A nanobody interface on a Verrucomicrobiota amidase

A tryptophan on a short helix was the most conspicuous residue of the site, which also took in a second helix and several loops bearing glycine and aspartate. The target was an N-acetylmuramoyl-L-alanine amidase from Verrucomicrobiota, and the binder was a nanobody. All structures were computer models, and effects on binding were predicted from them, not measured.

Target sequence: MNPPTIIINEDHWIAGVQRDPIATSREMPVRRCVVNHFTGGATGTSSIGAMRQCGVSAHVVIDRDGTITQCVPFNRAAAHAGVSRWRDPKTGTLYTFGNTFAIGIEIANAGSDPGALTWARKQPGFASIRARHANGGAVLEWECFPAAQIEAVTALNEALVQRYNLDDVTGHDCIAAERKDDPGPAFPMQAIREACGFSGLPEVHRA

Starting nanobody: EVQLVESGGGVVQPGGSLRLSCVASRIIVSLTSMAWYRQTPGNQRDWLATILDRSDKAYADSVKGRFTVSRDNAKNTVYLQMNSLRPEDTALYYCRDLLFQYWGQGTLVTVSS

Co-folded model of the target and the binder:
């Protein structure tokens, strides 16, 4: 099967994907990196509703079947990263508050909550691993990301890096390691970074 | 900023009941997955119950049949109804949202034998 080419228009929307706009108050004239997240919930659609009502957002939500929904154009800030720290690997400059410079991708996935996993186990293609998060803690069960979802996430990360000449692809658990565990140890961060032309794993910051 | 405020803890005799409340701000509890955990001194937080954003519920084996998670959308509140309480249920009880991963401050439940 041929995954669609991801084309990002001059208005900073992905051509031909679902749109479900969430209101934003700030421009983001410079994009520096991608931050990947998991939702901790059931579906991508239910997470969009929650984000809108709670006054938070992500640029893109990707469901388990690989369906892409864009909520915020990439020239506007989305409220996804909060208090965070990120060092630009090209310049060494430390930035704080990731909402001002990072594109946020929310990926539908239960994470490690046993209750959310009980629901996820009933879904087609469910798989999990047992792992300790790189940031520490106990060995937990983590929902894996289905192949169609990873294909979509990888393609989107590649397109964003190329379109905006981004300096990094990272995760919420790397820019806010003290309070966040997404996208977690089941997320193929190294493979996605390598597809984007980066090496290894992202730098981890306490925030 | 998201805030979760637990209440309803207290001292109760074995066999008694309590209802814990978690009032949320900046989160709509009918649209988010919410969980209850508890913690005793020197131990990690233990998962108890989750109510998903689609209202499916799950429970730890240790509390199944005794505890019930529910929500009141009009009050933006999640509840943990605890029945047939035992001394080992003594702990600090927390609610958590699963989307943003915030914790409340906790409410203390003491079951005295």
């Amino acid at each position: 099967m041929n995954p669609p080419t991801i084309i990002i228009n001059e208005d900073h929307w992905i051509a031909g994907v679902q749109r479900d706009p969430i209101a934003t108050s700030r421009e983001m004239p410079v994009r520096r990196c991608v931050v990947n997240h998991f939702t901790g919930g059931a579906t991508g659609t239910s997470s969009i509703g929650a984000m809108r009502q709670c006054g938070v957002s992500a640029h893109v939500v990707i469901d388990r079947d690989g369906t892409i929904t864009q909520c915020v154009p990439f020239n506007r800030a989305a409220a996804h990263a909060g208090v965070s720290r990120w060092r630009d690997p090209k310049t060494g400059t430390l930035y704080t508050f990731g909402n001002t410079f990072a594109i946020g991708i929310e990926i539908a996935n239960a994470g490690s909550d046993p209750g959310a996993l009980t629901w996820a186990r009933k879904q087609p293609g469910f798989a999990s691993i047992r792992a300790r998060h790189a940031n520490g803690g106990a060995v937990l069960e983590w929902e894996c990301f289905p192949a169609a979802q990873i294909e979509a996430v990888t393609a989107l990360n590649e397109a964003l890096v190329q379109r905006y000449n981004l300096d990094d692809v990272t995760g919420h658990d790397c820019i806010a390691a003290e309070r966040k565990d997404d996208p977690g140890p089941a997320f193929p961060m190294q493979a996605i970074r390598e597809a984007c032309g980066f090496s290894g794993l992202p730098e981890v910051h306490r925030a | 900023e998201v805030q979760l405020v637990e209440s309803g803890g207290g001292v109760v005799q074995p066999g008694g009941s309590l209802r814990l409340s978690c009032v949320a701000s900046r989160i709509i509890v009918s649209l988010t997955s919410m969980a209850w955990y508890r913690q005793t001194p020197g131990n990690q937080r233990d998962w108890l119950a989750t109510i998903l954003d689609r209202s499916d519920k799950a429970y730890a084996d240790s509390v199944k049949g005794r505890f019930t998670v529910s929500r009141d959308n009009a009050k933006n509140t999640v509840y943990l109804q605890m029945n047939s309480l035992r001394p080992e249920d003594t702990a600090l009880y927390y609610c958590r949202d699963l989307l943003f991963q915030y914790w409340g401050q906790g409410t203390l439940v003491t079951v005295s034998s």

Numbering ran sequentially along each chain, not by an antibody scheme. Initially, CDR1 lay against target A50, Q53 and C54, CDR2 reached the tryptophan, W119, and CDR3 met K180 and D181. Binder Y37, T50 and L98 surrounded target D113. Each trial was made from and compared with the best design so far, called the reference.

Trial 1 introduced A58Y/Q101Y. Binder A58 had rested on target G115 and T118, while Q101 lay against K180 and hydrogen-bonded to D181. The pair was predicted to weaken binding and was dropped. No reliable pose emerged. Tyrosine may have been unable to reproduce the glutamine's hydrogen bonds, but the two effects could not be separated.

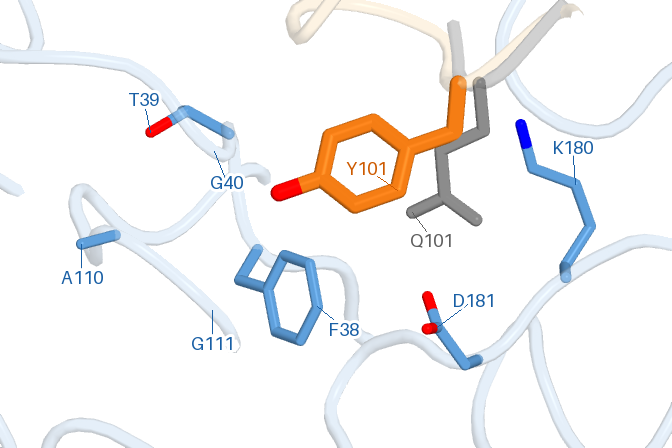
Q101Y near target K180 and D181, with the old side chain in gray, the new one in orange and target residues in blue. Here and below, any dashes link polar atoms that lie close in one sampled model; the text counts only contacts that most of the models share.

In trial 2, L31I/D53S altered a leucine touching target A50 and Q53 and an aspartate hydrogen-bonded to target S46. Predicted binding weakened, so the reference stood. The nanobody could not be placed with confidence, leaving both the earlier branching of isoleucine and the lost carboxylate as possible causes.

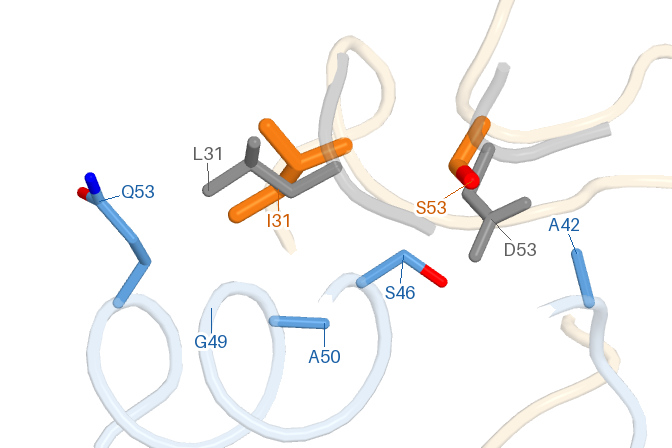
L31I/D53S beside target S46, A50 and Q53.

Trial 3, D53S/D56E, again replaced the partner of target S46 and also lengthened an aspartate that grazed target W119. This variant was likewise predicted to weaken binding and was discarded. Its pose was uncertain, and suspicion fell on the recurring D53S, although that mutation was never tested alone.

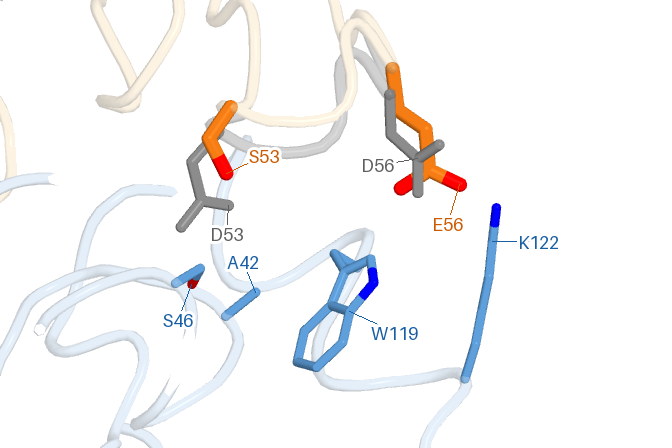
D53S/D56E with target S46, W119 and K122.

Trial 4 combined S33N/D56E, at binder positions that only brushed target G40/G41 and W119, respectively. The combination was predicted to strengthen binding and became the reference. N33 hydrogen-bonded to the G40 backbone and E56 formed a salt bridge with target K122, suggesting that longer side chains brought polar partners within reach. Elsewhere, binder Q44 gained packing and a hydrogen bond with target A138, and binder R96 a salt bridge with D181. Binder L52 lost contact with A116 and D53 lost its bond to S46, so that bond appeared dispensable.

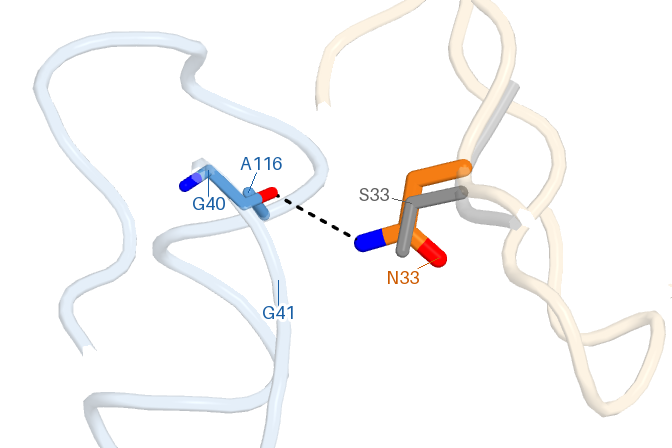
S33N beside target G40 and G41.

In trial 5, L31V/A58F shortened the leucine on target A50 and Q53 and enlarged an alanine now only skimming target G115 and T118. Modelled binding strengthened, and both mutations were kept. V31 preserved the leucine's contacts, while F58 lay against G115, T118 and W119, although binder Q44 lost its hydrogen bond. The ring plausibly covered helix surface that a methyl group could not, but its contribution was not isolated.

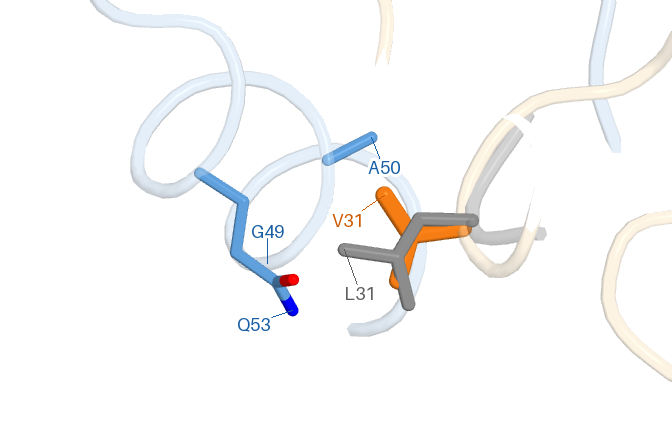
L31V beside target G49, A50 and Q53.

Trial 6 tested F100L, at a CDR3 residue that touched target C54 and V56 and made a backbone hydrogen bond to K180. Leucine was predicted to strengthen binding and entered the reference. It retained the V56 and K180 contacts but left C54, while neighboring L99 gained contact with target A50. The smaller side chain may have let the loop settle more closely.

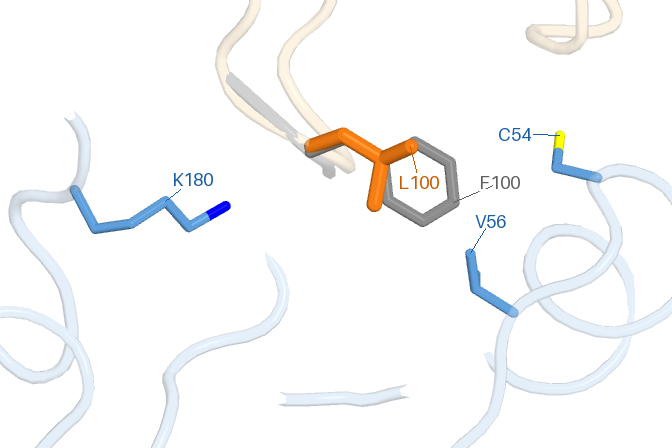
F100L with target C54, V56 and K180.

Trial 7, V31E/L98N, replaced the valine on target A50 and Q53 and the leucine against target D113. Binding was predicted to weaken greatly, and neither mutation was retained. There was no dependable pose, but either polar group might have had to shed water without finding a compensating partner.

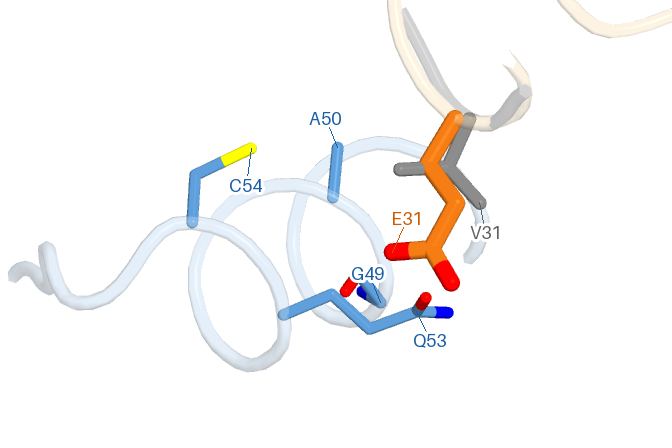
V31E, overlaid on the earlier design's pose, near target A50, Q53 and C54.

In trial 8, L52I/L98Q changed the leucines resting on target W119 and D113, respectively. A large predicted weakening left the reference in place. No trustworthy arrangement was obtained. A second amide at position 98 suggested a need for nonpolar packing even beside an aspartate, though altered branching at 52 could also have been responsible.

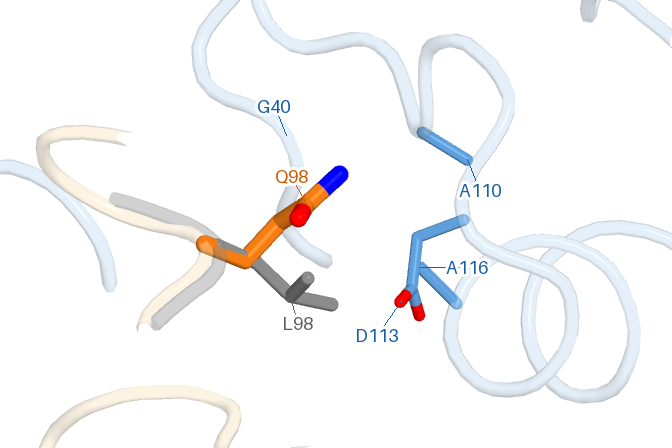
L98Q among target G40, D113 and A116.

Trial 9 made S55G, at a CDR2 serine with no consistent target contact. Predicted binding was essentially unchanged, and serine stayed. Glycine made no lasting contact either, as expected of a position outside the interface.

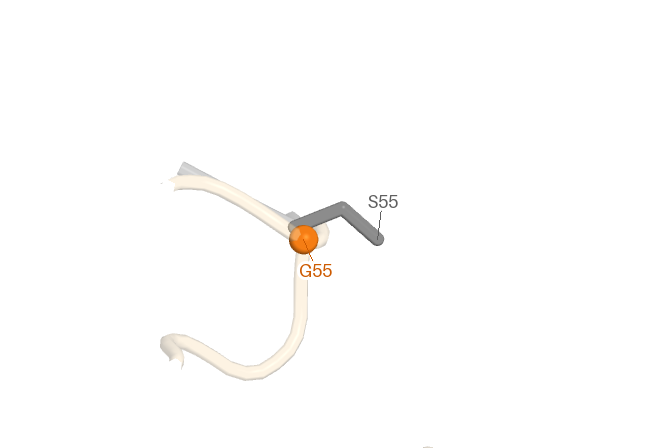
S55G, with no target residue near enough to be drawn.

In trial 10, L99F enlarged a leucine lying against target A50 and C54. The mutation was predicted to leave binding much the same and was not adopted. F99 touched A50, M51 and V56, and binder D53 regained its bond to S46. The ring apparently exchanged one adequate set of hydrophobic contacts for another.

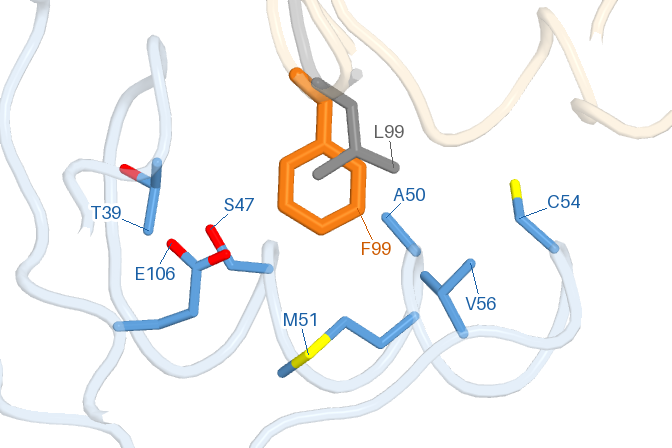
L99F among target A50, M51, C54 and V56.

Trial 11 introduced T32W/L52Y, where the threonine had scarcely reached target A50 and C54 and the leucine leaned on W119. The pair was predicted to weaken binding sharply and was rejected. Yet W32 packed against A50 and C54, and Y52 touched target A42, G115, A116 and W119 while hydrogen-bonding to the A116 backbone. These gains did not explain the outcome. Binder N33 lost its bond to G40, perhaps a sign that the large rings crowded the interface.

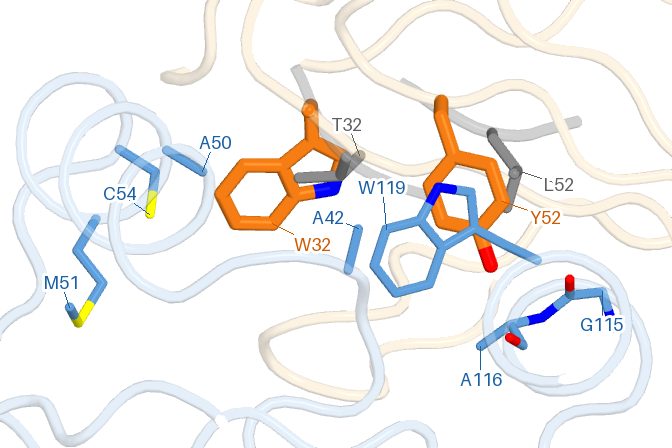
T32W/L52Y with target A50, C54, A116 and W119.

Trial 12, R26N/L52T, changed an arginine in marginal contact with target C54, along with the leucine on W119. Computed binding was much weaker, and the reference held. The pose was unresolved, but a short, polar threonine would probably have covered the tryptophan poorly; an effect of R26N could not be excluded.

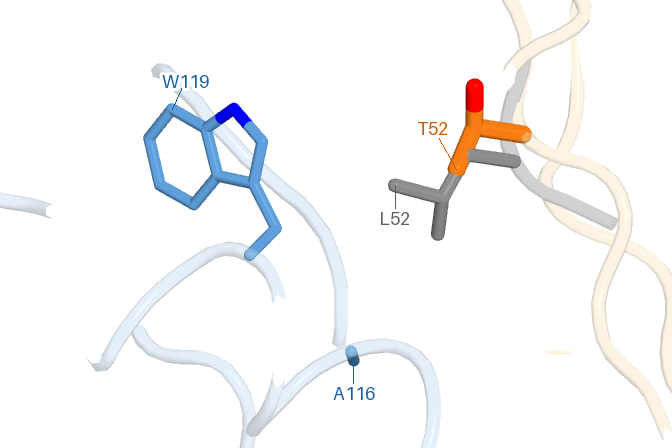
L52T beside target A116 and W119.

In trial 13, T32F/L52E replaced the threonine at the edge of target A50 and C54 and the same leucine on W119. It too was predicted to weaken binding greatly and was set aside. No convincing pose resulted. A carboxylate against an indole ring seemed unfavorable, as did bulk at 32. Every replacement of L52 had accompanied a large predicted loss, though always alongside another mutation.

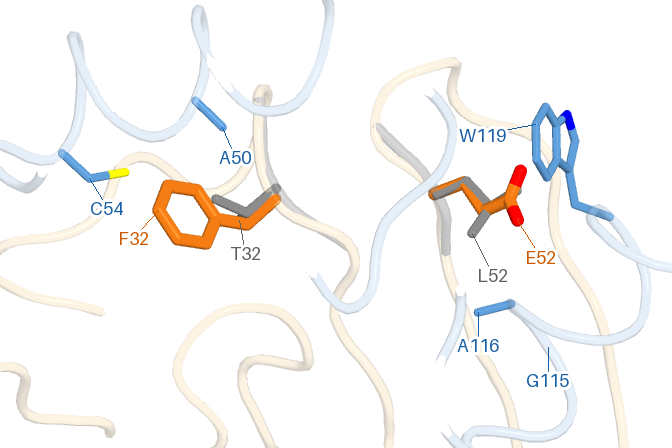
T32F/L52E, overlaid on the earlier design's pose, near target A50, C54 and W119.

Trial 14 made I28V/T32V, where the isoleucine touched target Q53 and C54 and the threonine grazed A50 and C54. Together they were predicted to strengthen binding and were carried forward. The contacts were unchanged and offered no explanation. Exchanging the threonine hydroxyl for a methyl may have suited this nonpolar patch without adding bulk, but I28V could equally have contributed.

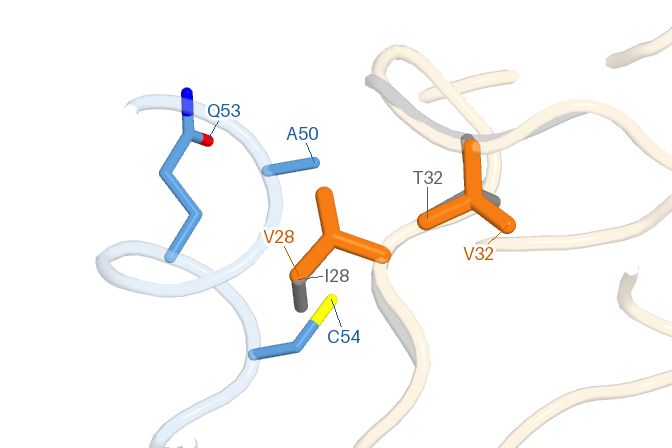
I28V/T32V beside target A50, Q53 and C54.

In trial 15, R54S removed an arginine lying against target W119. The prediction showed no appreciable change in binding, so arginine remained. Serine made no persistent contact, implying that the arginine's packing had been worth little overall.

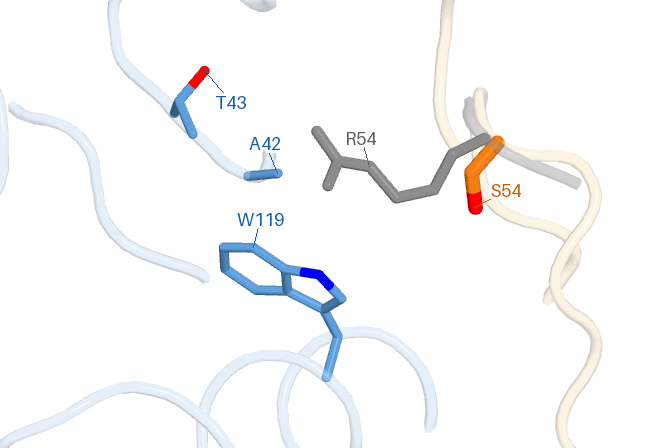
R54S near target A42, T43 and W119.

The best design was therefore that of trial 14, carrying I28V/L31V/T32V/S33N/D56E/A58F/F100L. It was predicted to bind far more strongly than the starting nanobody, through a confidently modelled interface.

Final nanobody: EVQLVESGGGVVQPGGSLRLSCVASRIVVSVVNMAWYRQTPGNQRDWLATILDRSEKFYADSVKGRFTVSRDNAKNTVYLQMNSLRPEDTALYYCRDLLLQYWGQGTLVTVSS

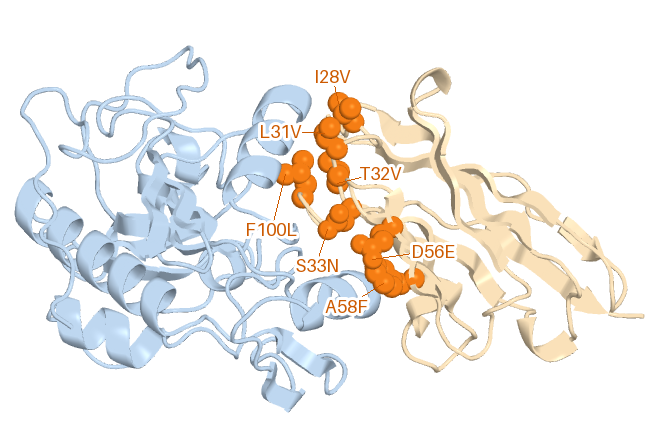
The final complex, with the target in pale blue, the binder in pale orange and side chains differing from the start as orange spheres.

Overall, the predictions favored compact aliphatic side chains against the target's A50 to V56 surface: valines at binder positions 28, 31 and 32, and leucine at 100, with either leucine or phenylalanine at 99. On the W119 helix they favored leucine at 52 and phenylalanine at 58, alongside framework W47. Target D113 was held by hydrogen bonds from binder Y37 and T50 and packing from L98. Further polar anchors linked binder N33 to the G40 backbone, E56 to K122, and Q101 to D181 and D182, whereas positions 54 and 55 tolerated smaller residues. With the caveat that the evidence came from paired mutations, the predictions argued against replacing L52 or D53, placing aromatic rings at 32 or 101, and putting charge at 31 or an amide at 98.